Shaping a helical minibinder against glutaredoxin

The surface of glutaredoxin around its paired cysteines poses a mixed chemical problem. Greasy side chains lie among small polar groups, lysines and acidic residues, spread over loops and helices. A binder has to cover the nonpolar parts without stripping water from charged groups and leaving them unpartnered.

The target sequence was: MNIFSKDTDKGKHVSGIDRGKIVMYGLSTCVWCKKTKKLLTDLGVDFEYVFVDLLEEEEKSNAIKQVSRFNPSVSFPTTILNDEKAIVGFKEKQIREALGF

The starting minibinder, 87 residues long, was: GNSFEKYDAILDQAGFYLELFRILMIIGDKKLSKMYRRLSIRLANEDDNAKSFEEAKKVVKKYRKKFKKIAKKARKALKKLEKKLNQ

Folding the sequences together gives this model.
């Protein structure tokens, strides 16, 4: 039995088709972050989402560092693709193009 | 149309929460940060149970007063920190 599937369920992962590594960072109180999450879910892609306001201090600090590498203003949502680039904000057209839709 | 006013109101709420989040990071107050996180979790749970966008907006408004109390304390602490650093 693979225990990693249990850890994945705890890690706010949405299963879907592999279009690269996708991690959306957001605030749980942000409507645009929820709309971005819904868009990614509706596209059916495999992705992870992180609501940084729900994290404990160490994980929150690490998440902010990760966001700031690609988006120095640390605004949300920030969707990081393949640990290489970010799409800042709810950018439906850009997200679709980046993921091949 | 009224759709722009709805989006503007939502963006004001998102901007408020982002600014509060940023102030809490700056002041480093663990107690206020814990209160913010606890309220955010409660709000997220109620928002997840909302069946429409309009119901979700009502949930966010319900918690607004509580977040404003944290914001008042956080802004006061930020002013004190700024004065201390300028002395």
């Amino acid at each position: 039995m693979n225990i990693f599937s249990k850890d994945t369920d705890k890690g706010k992962h949405v299963s879907g088709i592999d279009r690269g590594k996708i991690v959306m960072y957001g605030l749980s109180t942000c409507v645009w972050c929820k709309k971005t999450k819904k868009l990614l879910t509706d596209l059916g892609v495999d992705f992870e989402y992180v609501f940084v306001d729900l994290l404990e201090e160490e994980e929150k600090s690490n998440a902010i560092k990760q966001v700031s590498r690609f988006n120095p203003s640390v605004s949300f949502p920030t969707t990081i693709l393949n640990d290489e680039k970010a799409i800042v904000g709810f950018k439906e057209k850009q997200i679709r193009e980046a993921l091949g839709f | 149309g009224n759709s722009f006013e709805k989006y503007d109101a939502i963006l004001d709420q998102a901007g408020f929460y982002l600014e509060l989040f940023r102030i809490l990071m700056i002041i480093g107050d663990k107690k206020l940060s814990k209160m913010y996180r606890r309220l955010s979790i409660r709000l997220a749970n109620e928002d997840d149970n909302a069946k429409s966008f309009e119901e979700a907006k009502k949930v966010v408004k319900k918690y607004r007063k509580k977040f404003k109390k944290i914001a008042k304390k956080a802004r006061k602490a930020l002013k004190k920190l700024e004065k201390k650093l300028n002395q």

All structures and changes in binding described here were computed from predicted interfaces, and none was measured. Each candidate was made from the best design so far, called the template, and compared with it. Mutations always refer to the binder.

1. Carrying F21Y in the binder's first helix, the complex was predicted to be less stable than with the starting design. Tyrosine keeps the aromatic ring and adds a hydroxyl at its tip. Neither version could be placed reliably on the target, so contacts could not explain the loss. The starting design remained the template.

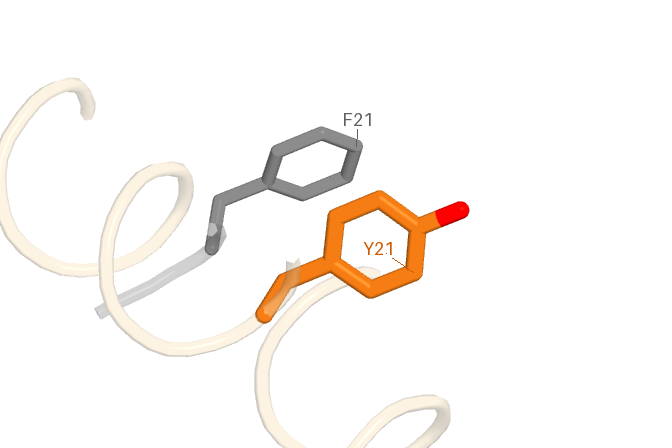
F21Y, with the old binder laid onto the new pose and no target residue near enough to draw; close-ups show the old side chain in gray, the new in orange and target residues in blue. Only one of the repeated predictions is pictured each time, with dashes for its possible hydrogen bonds; the text follows the consensus of the predictions, so the two can differ.

2. Bearing F21K, the binder was predicted to hold the target less strongly. This mutation exchanged the same ring for a flexible, positively charged chain. Again there was no dependable binding geometry to interpret, and F21 stayed.

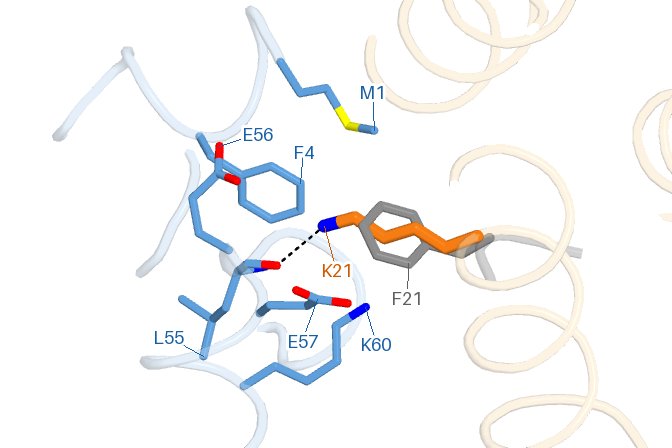
F21K, with the old binder laid onto the new pose and target residues including L55, E56, E57 and K60.

3. For predicted binding, L18E was beneficial. The binder now settled into a defined position, with E18 on its first helix lying against target L27. Glutamate may suit this spot because its methylene groups can meet a leucine while its charged tip stays in water, though the uncertain starting pose prevented a direct comparison. This candidate became the template.

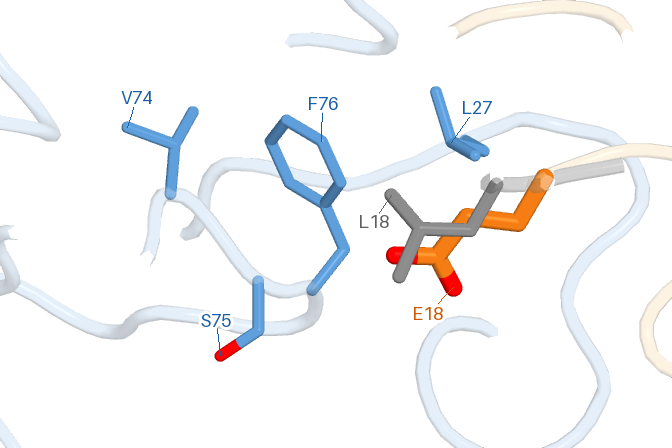
L18E beside target L27, V74, S75 and F76.

4. With E18T, the complex was expected to be less stable. Where glutamate had rested against target L27, the shorter, branched threonine only grazed it, suggesting that reach mattered. Reach alone would not explain why leucine also did worse, so glutamate's charge or unbranched stem probably contributed. The template kept E18.

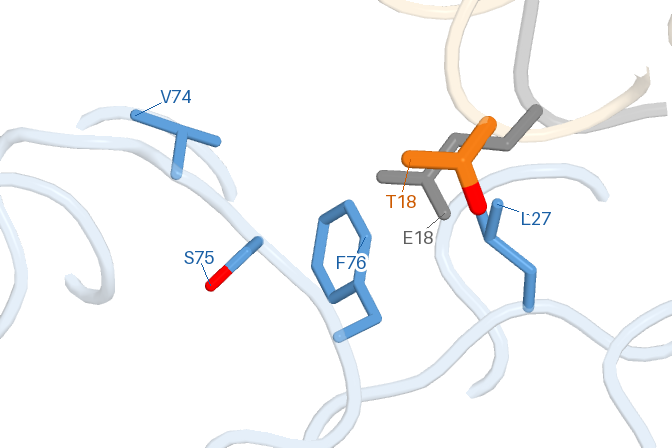
E18T beside target L27, V74, S75 and F76.

5. F21L sharply reduced predicted affinity. In the template, binder F21 nestled among target L27, V52, D53, K60, I64 and F76, a largely hydrophobic patch with charged neighbors. With leucine there, the binder lost its well-defined placement. Being greasy was apparently insufficient without the broad, flat ring, and F21 was retained.

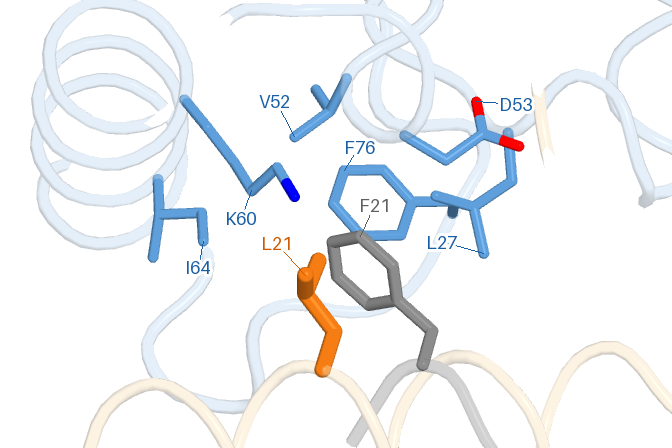
F21L among target L27, V52, D53, K60, I64 and F76.

6. R37A, compared with the template, produced looser modelled binding. From the second helix, R37 had made a hydrogen bond to the backbone of target L54, lain against L54 and E56, and formed a salt bridge with E56. Alanine has neither the length nor the charge for this, which likely explains why the pose became uncertain. The arginine stayed.

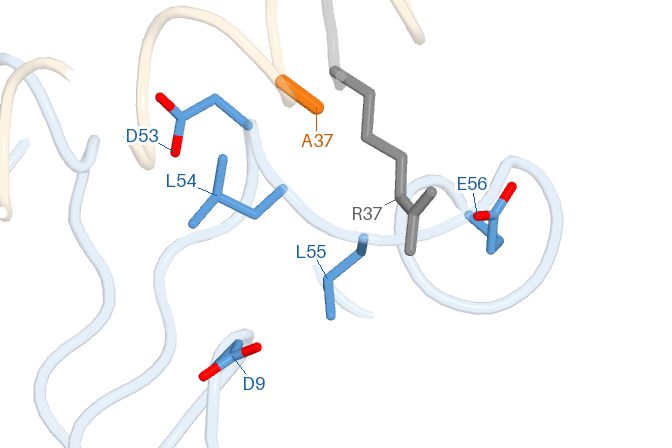
R37A with target D9, D53, L54, L55 and E56.

7. Carrying S40N, the modelled complex appeared less stable than the template's. Binder S40, on the second helix, had only brushed target S28, D53 and L54, and the asparagine variant could not be positioned with confidence. There may have been too little room for a larger polar group, and the mutation was dropped.

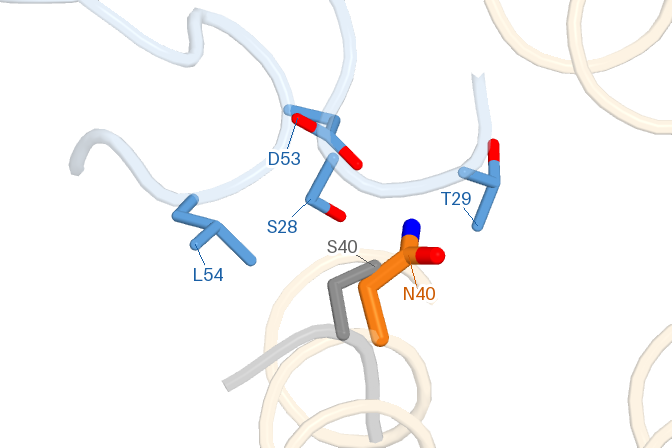
S40N with target S28, T29, D53 and L54.

8. Bearing L11R, the binder was predicted to bind with about the same strength. L11, on the first helix, had made only glancing contact with target T29, while arginine brought a positive charge near target K34. Both charged chains are flexible, and water may have softened their repulsion. With no clear gain, the template kept L11.

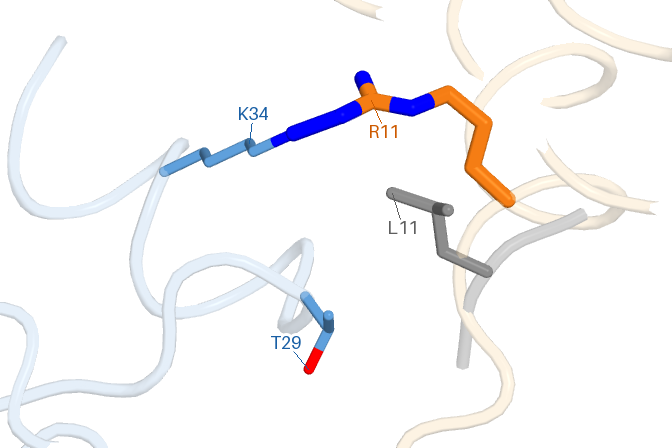
L11R near target T29 and K34.

9. I10Q was beneficial for computed binding. Neither isoleucine nor glutamine at this first-helix position touched the target consistently, so the contacts did not explain the gain. One possibility is that glutamine, which is polar and more comfortable in a helix, better suited an exposed site. I10Q joined L18E in the template.

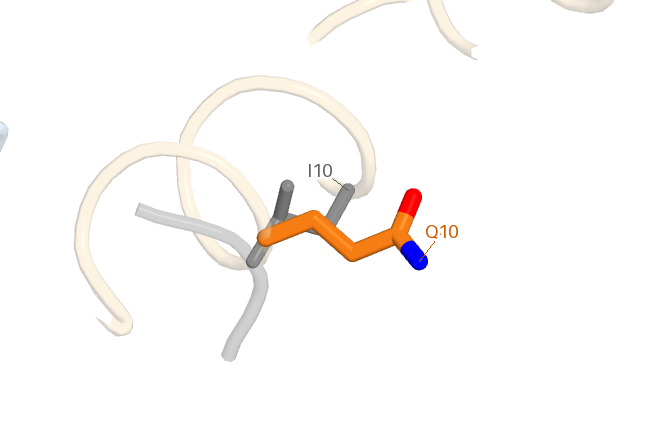
I10Q, with no target residue near enough to draw.

10. Once the binder acquired A9S, the complex was predicted to be far less stable. A9, on the first helix, had just skimmed target V31, and with serine no reliable pose emerged. So light a contact hardly accounts for so large a loss, although serine's weaker helix preference, or a hydroxyl beside valine, could have contributed. A9 was kept.

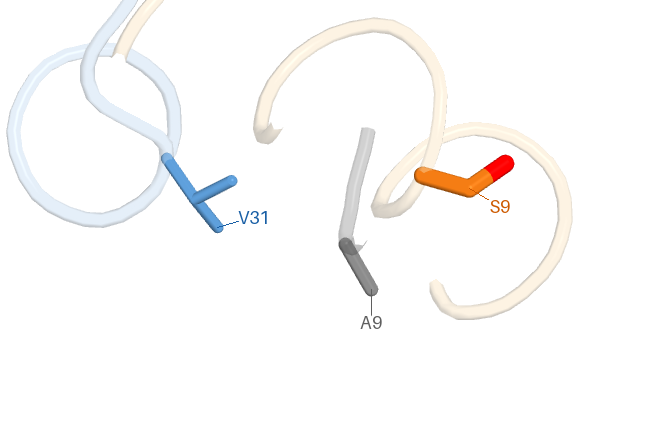
A9S near target V31, with the variant laid onto the earlier design's pose.

11. The prediction for F21Q was a large drop in affinity. The binder's ring had still occupied the patch around target L27, V52, I64 and F76, and glutamine left the docking uncertain. An amide is costly to bury without hydrogen-bond partners and probably could not replace the ring's nonpolar surface. The template was unchanged.

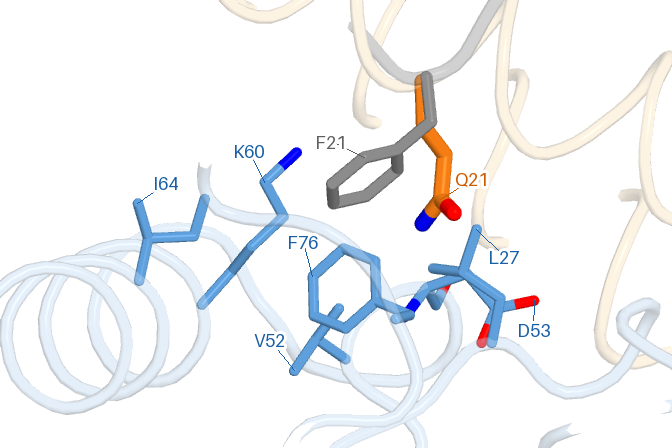
F21Q among target L27, V52, D53, K60, I64 and F76, with the variant laid onto the earlier design's pose.

12. F21H produced much looser predicted binding than the template. Phenylalanine's fit in that same patch gave way to an unresolved pose. Histidine is flat and aromatic but also smaller and more polar, which suggests that having a ring was not enough. F21 again stayed.

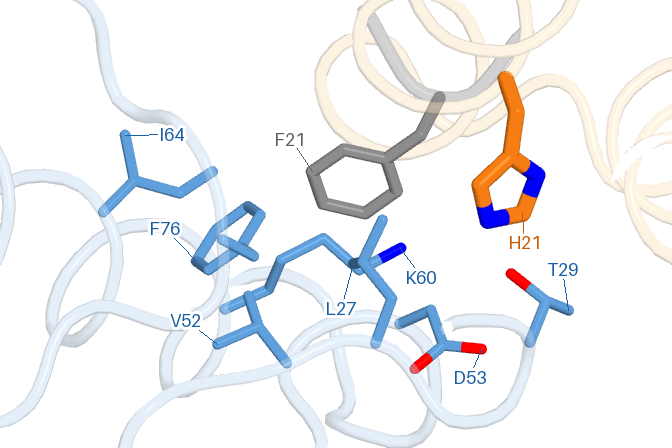
F21H among target L27, T29, V52, D53, K60, I64 and F76.

13. Carrying F21N, the complex appeared far less stable in the model. The binder no longer had a trustworthy placement, and short, polar asparagine seemed poorly equipped to replace the ring's contacts with target L27, I64 and F76. It was set aside, consistent with a need for both size and nonpolar character here.

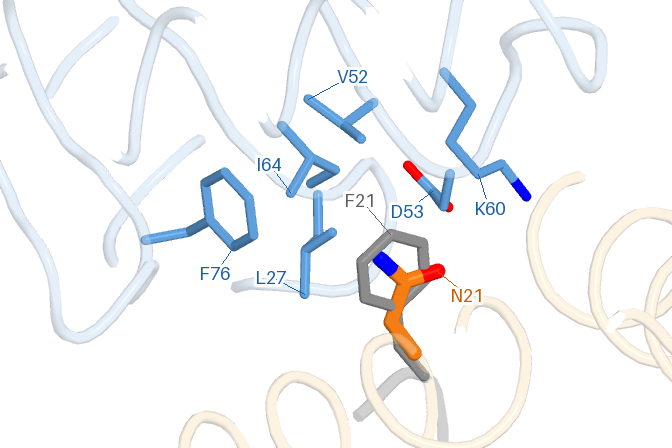
F21N among target L27, V52, D53, K60, I64 and F76.

14. Bearing Q13F, the binder was predicted to bind much more strongly. Q13, on the first helix, had lacked a lasting partner, whereas phenylalanine lay against target T29. One helical turn away, binder Y17 also gained packing and a hydrogen bond with target D53. The new ring may have covered the threonine's methyl group and seated the helix so that Y17 could engage. Q13F was carried forward.

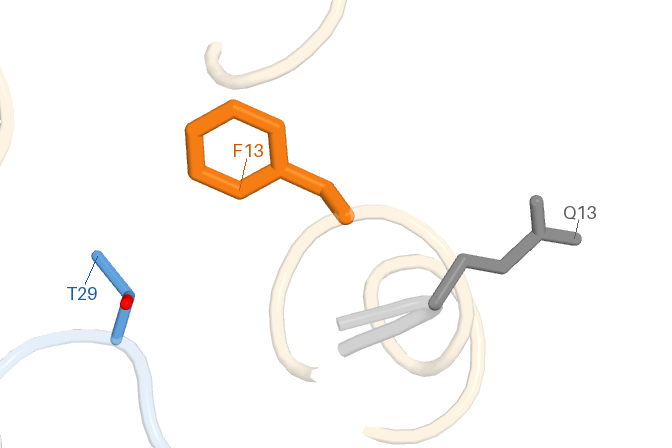
Q13F beside target T29.

15. D8L was detrimental to predicted binding. D8, early in the first helix, had formed a salt bridge with target K35, while leucine found no steady partner. Binder F4 also lost its contacts with target K35 and K38, and binder Y7 came away from target K34. The charge pair probably helped hold this end of the helix down, and D8 stayed.

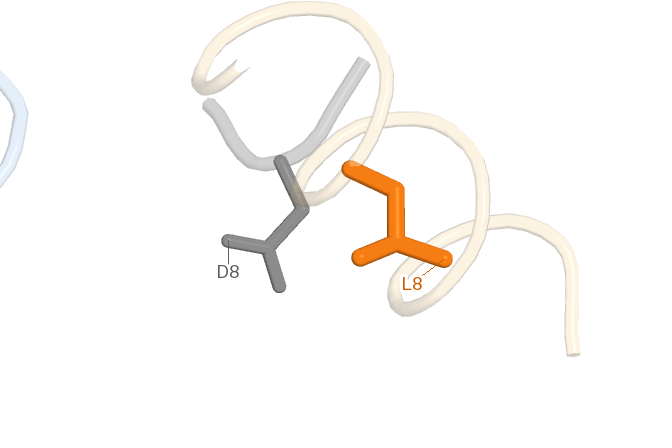
D8L, with the old binder laid onto the new pose and no target residue near enough to draw.

16. With D47I, the complex was expected to be less stable. On the second helix, a salt bridge to target K34 was reduced to a faint touch, and the bridge from binder D8 to target K35 disappeared too. New contacts from binder F4 to target K34 and from binder Q10 to target T29 apparently did not compensate. The template kept D47.

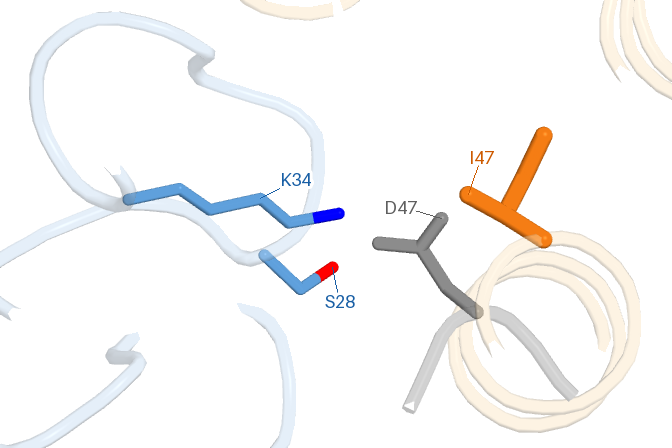
D47I near target S28 and K34.

17. Y7L lowered predicted affinity. The tyrosine, on the first helix, had leaned against target K34 and K38, but leucine made no persistent contact. Binder F4 lost its hold on target K35 and K38, and the bridge from binder D8 to K35 broke. A broad ring probably offered the lysines' hydrocarbon stems a better resting surface, and Y7 was retained.

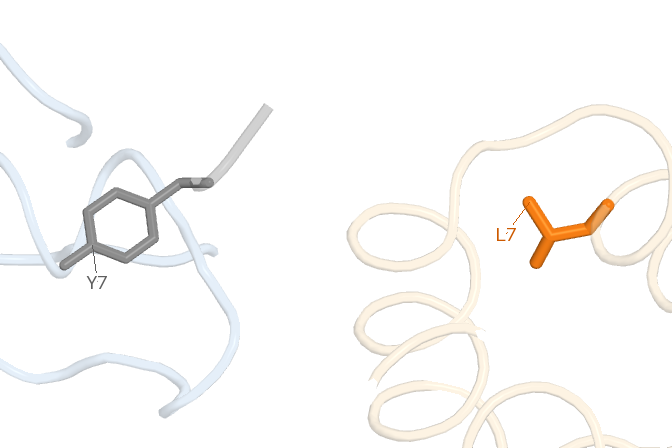
Y7L, with the old binder laid onto the new pose and no target residue near enough to draw.

The best design was candidate 14, carrying I10Q+Q13F+L18E. It had a confidently modelled interface and was predicted to bind far better than the start.

Its sequence was: GNSFEKYDAQLDFAGFYEELFRILMIIGDKKLSKMYRRLSIRLANEDDNAKSFEEAKKVVKKYRKKFKKIAKKARKALKKLEKKLNQ

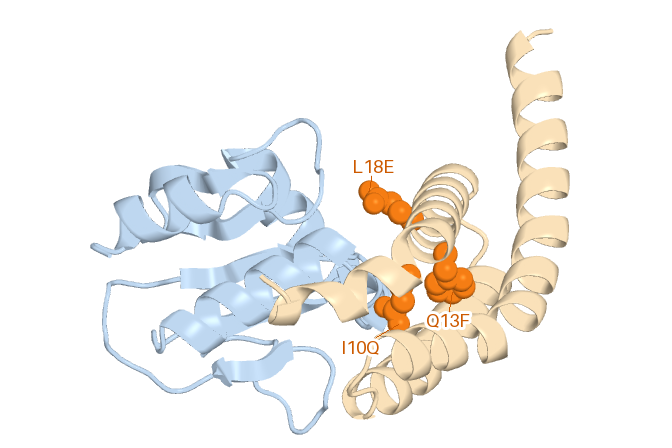
The final complex, with the target in pale blue, the binder in pale orange and the side chains of I10Q+Q13F+L18E as orange spheres.

For this target, the predictions favored an aromatic center on the binder's first helix. F21 filled the patch around target L27, V52, I64 and F76, F13 covered target T29, and Y17 hydrogen-bonded to target D53. Nearby, glutamate was preferred at binder position 18, against target L27, and glutamine at position 10, which in the final model hydrogen-bonded to target K34.

Around that center, the predictions favored complementary charge: binder D8 and D47 facing target K35 and K34, and binder R37 reaching the target loop from L54 to E56. The rings of binder F4 and Y7 lay along the target's lysines, although only Y7 was tested. The changes to avoid were replacing F21 with anything smaller or more polar, trading Y7 or those charged residues for aliphatic ones, and putting larger, more polar side chains in place of binder A9 and S40.